Interviewer: The target is a response regulator transcription factor from Salinibacterium, possibly just one domain of it: MRLGPTVLLLRRQQDVAADTDALLDAGLTRRQADVLIALARTGGSNNELARELGMSESTVKKHLEGVFRVLQVTSRAAAVLQLRELTG

The starting nanobody, numbered sequentially along its chain, is: QVQLVESGGGLVQAGGSLRLSCAASGRTSGNLVTGWFRQAPGKEREFVAAIRWKRGTTYYADSVKGRFTISRDNAKNTVYLQMNSLKPEDTAVYYCAAMRRRLRNLRSEGSYDYWGQGTQVTVSS

Predicted complex (target, then binder):
Amino acid sequence: MRLGPTVLLLRRQQDVAADTDALLDAGLTRRQADVLIALARTGGSNNELARELGMSESTVKKHLEGVFRVLQVTSRAAAVLQLRELTG
Amino acid sequence: QVQLVESGGGLVQAGGSLRLSCAASGRTSGNLVTGWFRQAPGKEREFVAAIRWKRGTTYYADSVKGRFTISRDNAKNTVYLQMNSLKPEDTAVYYCAAMRRRLRNLRSEGSYDYWGQGTQVTVSS
């Protein structure tokens, strides 16, 4: 579903809370959940995610490797799809 | 393995309330989510509400938000669905279900491993 910028922002705030709980229940750490949610929202590179989240690129990469392990996926795209499966 | 028994269904006038119960027995420690689904005659089974056991996070279909409340009693291994402001379109057989597999969409009936036999809810106008 494509929405305008204001409606998309409001929907993202609601989605973030529900997304976080689902990811924590699945076994992610809070930081891993933060990284995956930002990735799903922006599609950003590790550098872009690092700037947004206040982390180094290497830390973002490390968190994503953990996300892949916990969610049993092998790619960024698959991780985002798994998030959508968990939240519906 | 896990048995689920629904109760609390019945006939009620529009605007009324009912509370459904889903009592779980057997090896219940592995249940991750308890969900409620409903099926009206001639329609597909549809998601109503769900609750995650670990954190108690609740989820609702848009059609029931603000009218239905899902809750749980851990000591009794029981999940409740409080249905207020009932409408004729809420008439259906209501099923509870348990999800035991990780990483599944809780709104999809295919994600649920065990199902109750159903309880009829009829809302008259």

Designer: All structures and binding effects here are computed, not measured.

Interviewer: What do K54I, Y59I, R102M and L106T do to the nanobody?

Designer: They give a predicted loss. Originally, K54 in CDR2 rests against target D25 and R102 in CDR3 hydrogen-bonds to the backbone of target A26, while Y59 and L106 only graze the target. Methionine cannot make that side-chain bond, which may matter, but the variant has no reliable placement. The starting design remains the template, the one each trial builds on and is compared with.

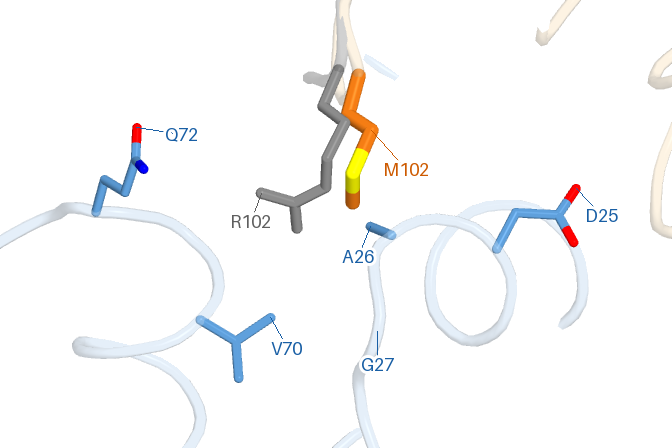
R102M near target A26, overlaid on the earlier pose, with the old side chain gray, the new one orange and target residues blue. These views use one predicted model apiece and draw its polar contacts as dashes; the text goes by what most predictions agree on, which may be fewer bonds.

Interviewer: And R55Y with L103V?

Designer: The pair is predicted to weaken binding. In the template, R55 forms a salt bridge with target D25, and L103 lies against target L71 and L86. Losing the charge or shortening the leucine could be responsible, but the new contacts are uncertain.

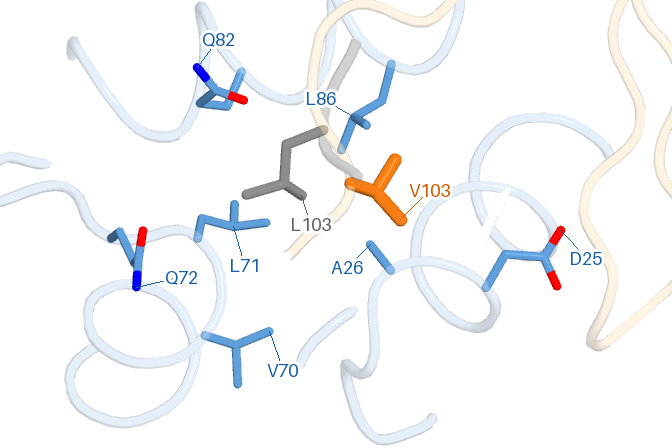
L103V with target L71, Q82 and L86.

Interviewer: What about W53R and K54F in CDR2?

Designer: That variant ranks lower. The binder's W53 has no consistent contact, and K54 touches target D25. Moving the positive charge back one position looks reasonable near an aspartate, but no dependable pose emerges.

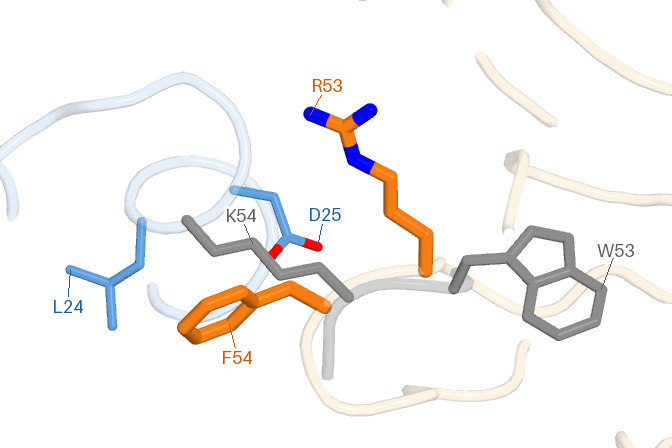
K54F and W53R near target L24 and D25, overlaid on the earlier pose.

Interviewer: Suppose K54F comes with R107K?

Designer: Predicted affinity decreases. One mutation removes a charge beside target D25, and the other shortens the CDR3 side chain lying against target G88. Without a trustworthy pose, I can't separate their effects.

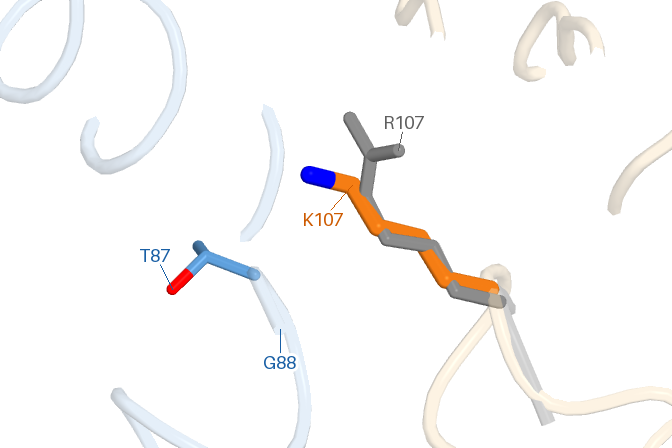
R107K with target T87 and G88.

Interviewer: How do R102Y, R104I, L106P and R107K fare?

Designer: They are expected to hurt. They replace the arginines contacting target A26 and G88, plus two residues that skim target E85 and L86. Proline also restricts the backbone and might reshape CDR3, though the variant's position is unresolved.

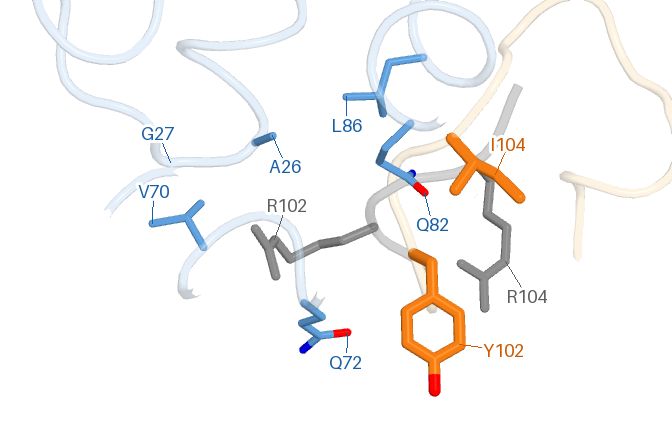
R102Y and R104I near target A26 and L86, overlaid on the earlier pose.

Interviewer: What happens with R52Y, R55Y, Y59A and R104S?

Designer: This trial is a predicted loss. The binder's R52 and R55 both form salt bridges with target D25, and uncharged tyrosines can supply neither. The other two positions have only marginal contacts. I suspect the missing bridges, but there is no firm pose to check.

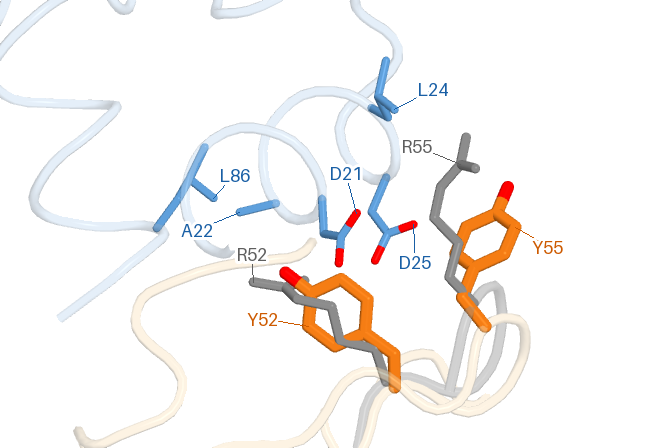
R55Y and R52Y near target D21 and D25, overlaid on the earlier pose.

Interviewer: And L103V with R104F?

Designer: They rank below the template, which is still the starting design. Valine shortens the side chain reaching target L71 and L86, while phenylalanine offers a greasy ring near that same L86. Whether the ring reaches it is unclear, as the variant can't be placed reliably.

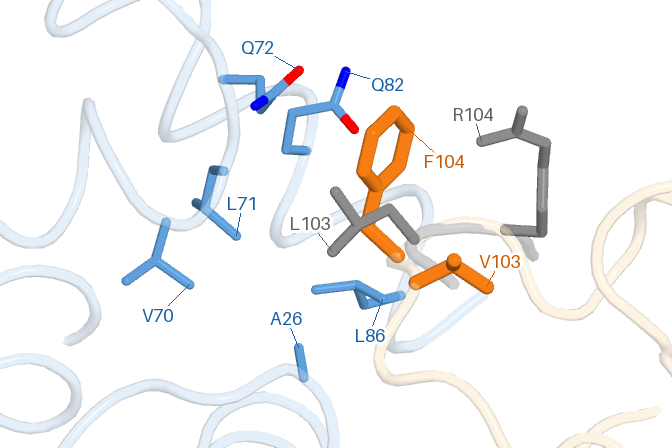
L103V and R104F with target L71, Q82 and L86.

Interviewer: What does combining W53R, K54F, R55Y and R104F do?

Designer: It gives a predicted gain and becomes the template. The nanobody shifts on the target. R53 now touches target D25, and F54 lies against target L24 and D25. Y55 gives up the old salt bridge, settles against target T20 and D21, and hydrogen-bonds to target R30. The backbones of binder F54, Y55 and G56 all hydrogen-bond to target D21.

In CDR3, F104 only brushes target L86, and hydrogen bonds to target A26, Q82 and E85 disappear. Each of these mutations appeared earlier in a lower-ranked variant, so I infer that they work together in the new pose.

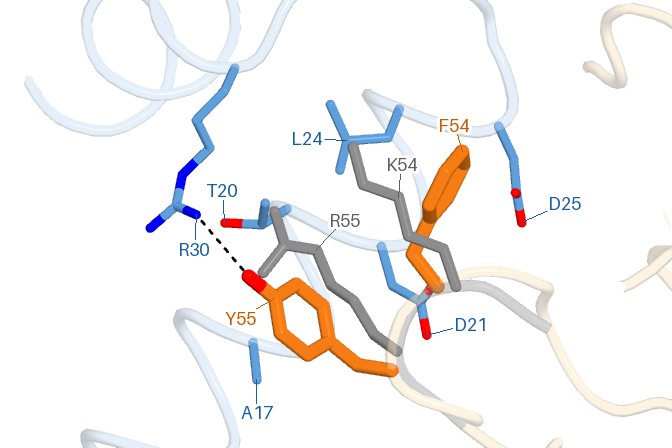
R55Y and K54F with target D21, L24, D25 and R30, the old binder overlaid on the new pose.

Interviewer: From there, what about Y55H and T57W?

Designer: The predicted loss is large, with no reliable pose. In the template, Y55 hydrogen-bonds to target R30, and T57 bonds to target D21 through both backbone and side chain. Histidine may be too short, and tryptophan replaces a small hydroxyl-bearing group with a ring that could crowd the site.

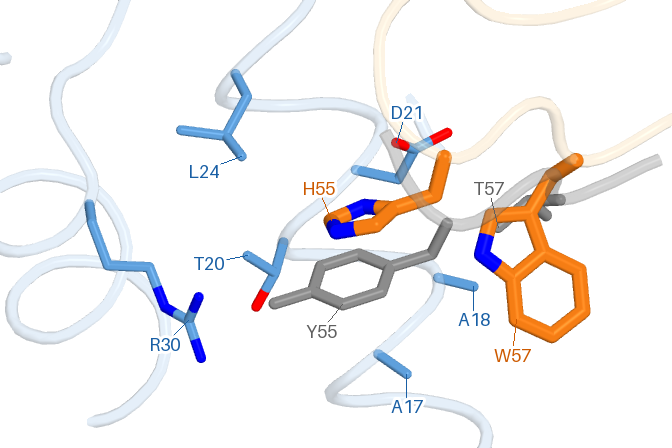
T57W and Y55H with target A18, D21 and R30.

Interviewer: How about V33I, R52K, F54L and L103M?

Designer: Together they are predicted to weaken binding sharply, and the placement becomes uncertain. Binder V33, R52 and F54 all contact target D25, while L103 is peripheral. Lysine keeps the charge but lacks arginine's broad hydrogen-bonding tip, and leucine loses the flat ring against target L24. These mild-looking swaps may spoil a close fit.

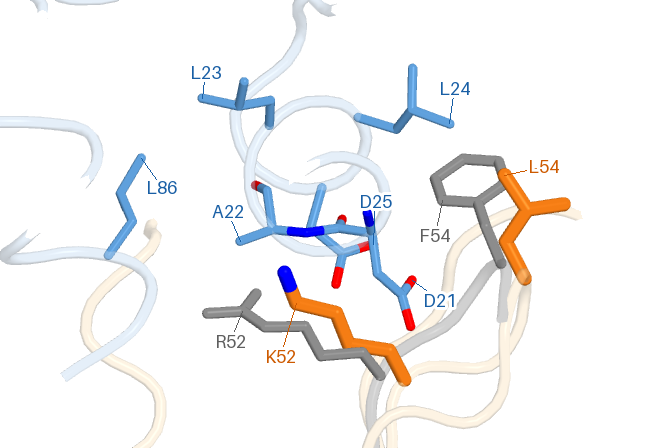
R52K and F54L near target L24, D25 and L86, overlaid on the earlier pose.

Interviewer: What does R52H do alone?

Designer: Predicted affinity falls steeply. The arginine lies along target D21 and A22, forms a salt bridge with target D25 and hydrogen-bonds to the backbone of target L86. Histidine is shorter and mostly neutral, so it probably cannot link those sites. No convincing pose remains, and here a single mutation is responsible.

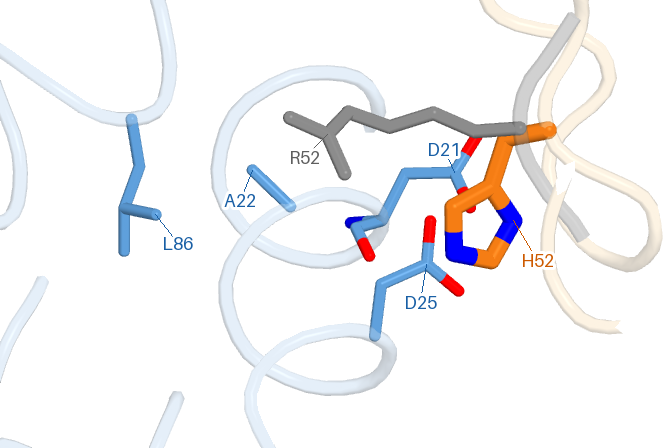
R52H near target D21, A22, D25 and L86, overlaid on the earlier pose.

Interviewer: And V33R, R53Y, R101S and L103V?

Designer: That set is expected to hurt. R33 in CDR1 gains a salt bridge with target D25, and Y53 bonds to the same aspartate through its backbone. S101 loses a faint contact, and V103 hardly reaches the target. The contacts don't explain the result, but an added salt bridge evidently guarantees nothing.

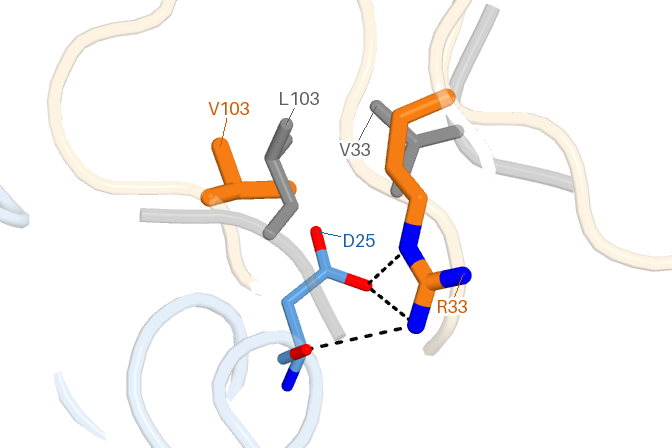
L103V and V33R with target D25.

Interviewer: What about M99I with L103V?

Designer: Predicted affinity increases, and both mutations enter the template. Where L103 only skimmed target A26 and L86, V103 sits against target D25 and makes a backbone-to-backbone hydrogen bond with it. Binder position 99 has no consistent contact before or after. Since L103V also appears in lower-ranked variants, its value may depend on its neighbours, perhaps with I99 shaping the loop.

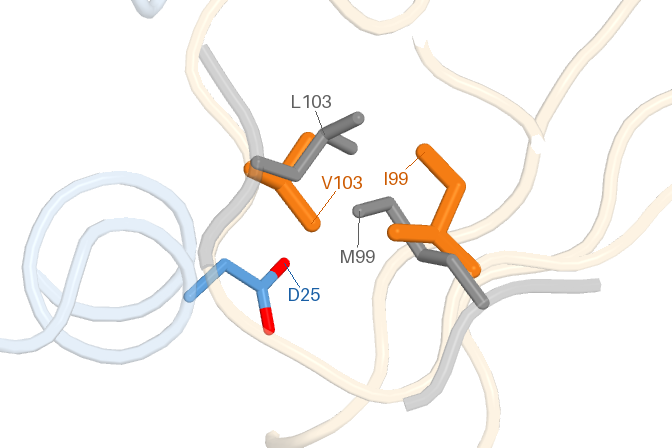
L103V and M99I with target D25.

Interviewer: What is the effect of R101G?

Designer: It is predicted to strengthen binding and is carried forward. Both arginine and glycine only graze target D25, and binder Y59 loses a contact with target T87, so the contacts don't account for the gain. Glycine may let CDR3 adopt a more comfortable shape.

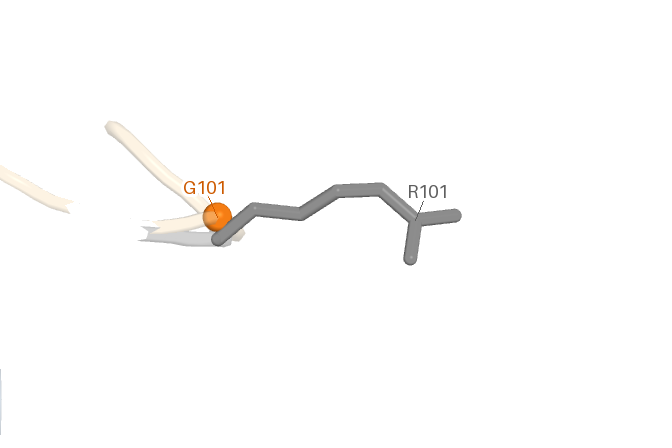
R101G, with no target residue close enough to be drawn.

Interviewer: How do R52Y, F54K, Y55R and F104R compare?

Designer: They rank far lower, with no credible pose. Tyrosine removes the binder's R52 salt bridge to target D25. The other mutations restore the starting charges in place of rings that rest on target L24, T20, A26 and L86. Those largely nonpolar surfaces probably suit rings better, though the change at 52 could be enough by itself.

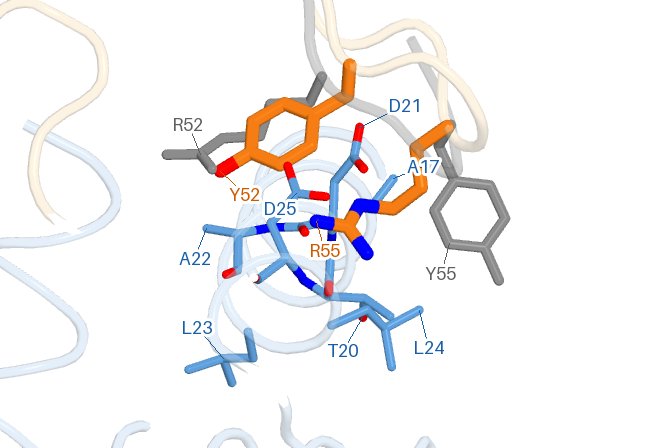
R52Y and Y55R near target T20, D21 and D25, overlaid on the earlier pose.

Interviewer: And Y59F?

Designer: It is a predicted loss. The tyrosine lightly touches target A22, L86, T87 and G88, while phenylalanine keeps only the last two. The hydroxyl is the sole difference, so its reach or polarity seems useful at this edge, even without a clear hydrogen bond.

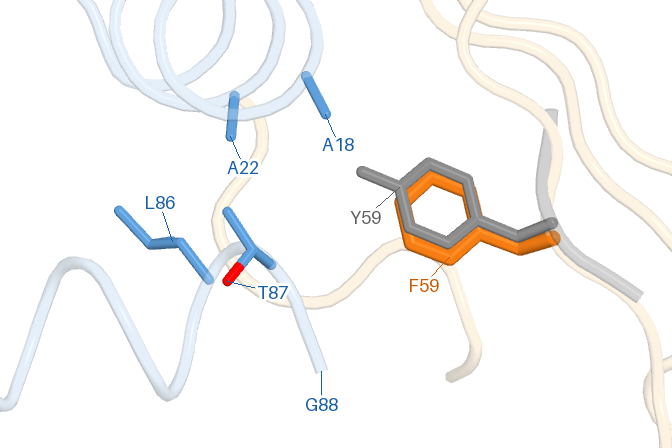
Y59F with target A22, L86, T87 and G88.

Interviewer: What about R52Y, T57R, V103Y and F104L?

Designer: They are expected to hurt badly, and the pose is unresolved. In CDR2, they remove the salt bridge to target D25 and the threonine hydroxyl that bonds to target D21. In CDR3, they add bulk beside target D25 and take away the ring on target A26 and L86. Any of these could contribute.

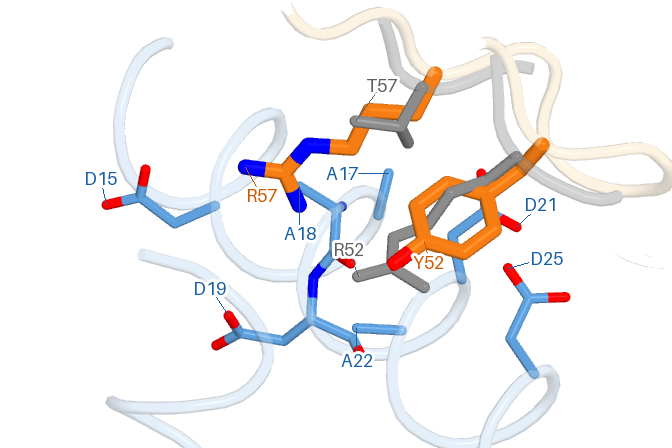
R52Y and T57R near target A18, D21 and D25, overlaid on the earlier pose.

Interviewer: What does V33L do?

Designer: Predicted binding is essentially unchanged, so the template keeps valine. Either side chain just brushes target D25. Binder R53 gains a hydrogen bond to that residue's backbone and Y59 regains its contact with target T87, with no evident benefit.

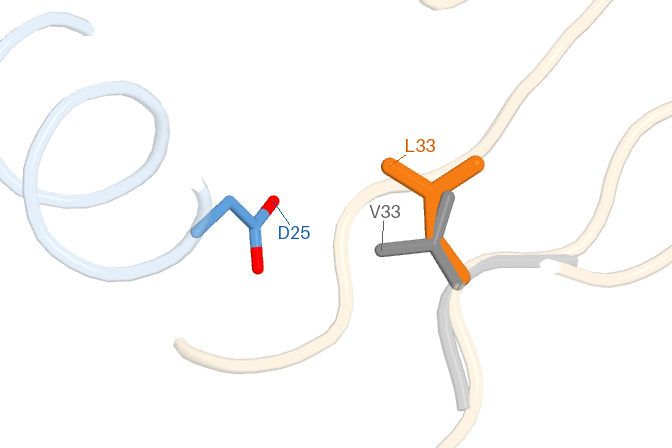
V33L with target D25.

Interviewer: And F54V, G56H, Y59H and F104H?

Designer: They bring a large predicted loss and no dependable placement. Valine offers target L24 less surface, and a side chain on G56 could disturb the turn that hydrogen-bonds to target D21. The other histidines shorten the rim tyrosine and put a polar ring against target A26 and L86. Their separate costs are unknown.

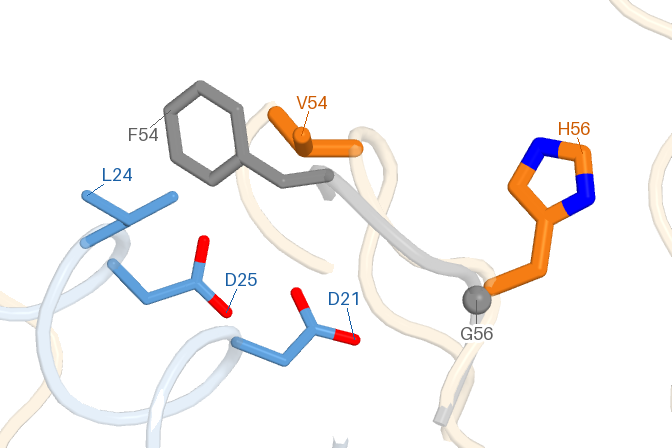
F54V and G56H near target D21, L24 and D25, overlaid on the earlier pose.

Interviewer: Which design ranks highest overall?

Designer: The one carrying W53R, K54F, R55Y, M99I, R101G, L103V and R104F. It ranks far above the start in predicted binding, and its interface is modelled with confidence.

Its sequence is: QVQLVESGGGLVQAGGSLRLSCAASGRTSGNLVTGWFRQAPGKEREFVAAIRRFYGTTYYADSVKGRFTISRDNAKNTVYLQMNSLKPEDTAVYYCAAIRGRVFNLRSEGSYDYWGQGTQVTVSS

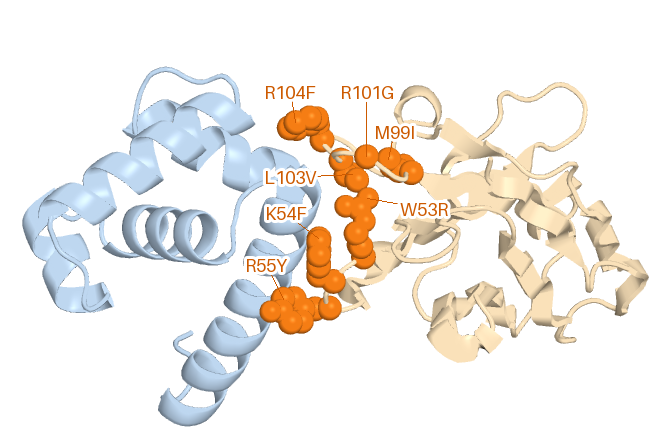
The whole final complex, with the target pale blue, the binder pale orange and side chains that differ from the start as orange spheres.

Interviewer: What does this target want from a binder?

Designer: The predictions favor a CDR2 built around two aspartates on a target helix. Target D25 takes salt bridges from binder R52 and R53, with the best evidence for arginine at 52. Target D21 takes hydrogen bonds from the backbone of binder residues 54 to 57 and from T57's hydroxyl, which suggests keeping 56 and 57 small. Aromatic rings complete the patch, with binder F54 on target L24 and Y55 reaching target R30.

In CDR3, they favor glycine at 101, a compact V103 against target D25 in the company of I99, and F104 on target A26 and L86. Binder R102 and R107 add contacts with target G27 and G88, respectively.

They argue against replacing R52 or removing Y59's hydroxyl and, less directly, against trading the rings for charged or smaller side chains. Mutations are best judged in combination, since several in the top design also appear in variants with predicted losses.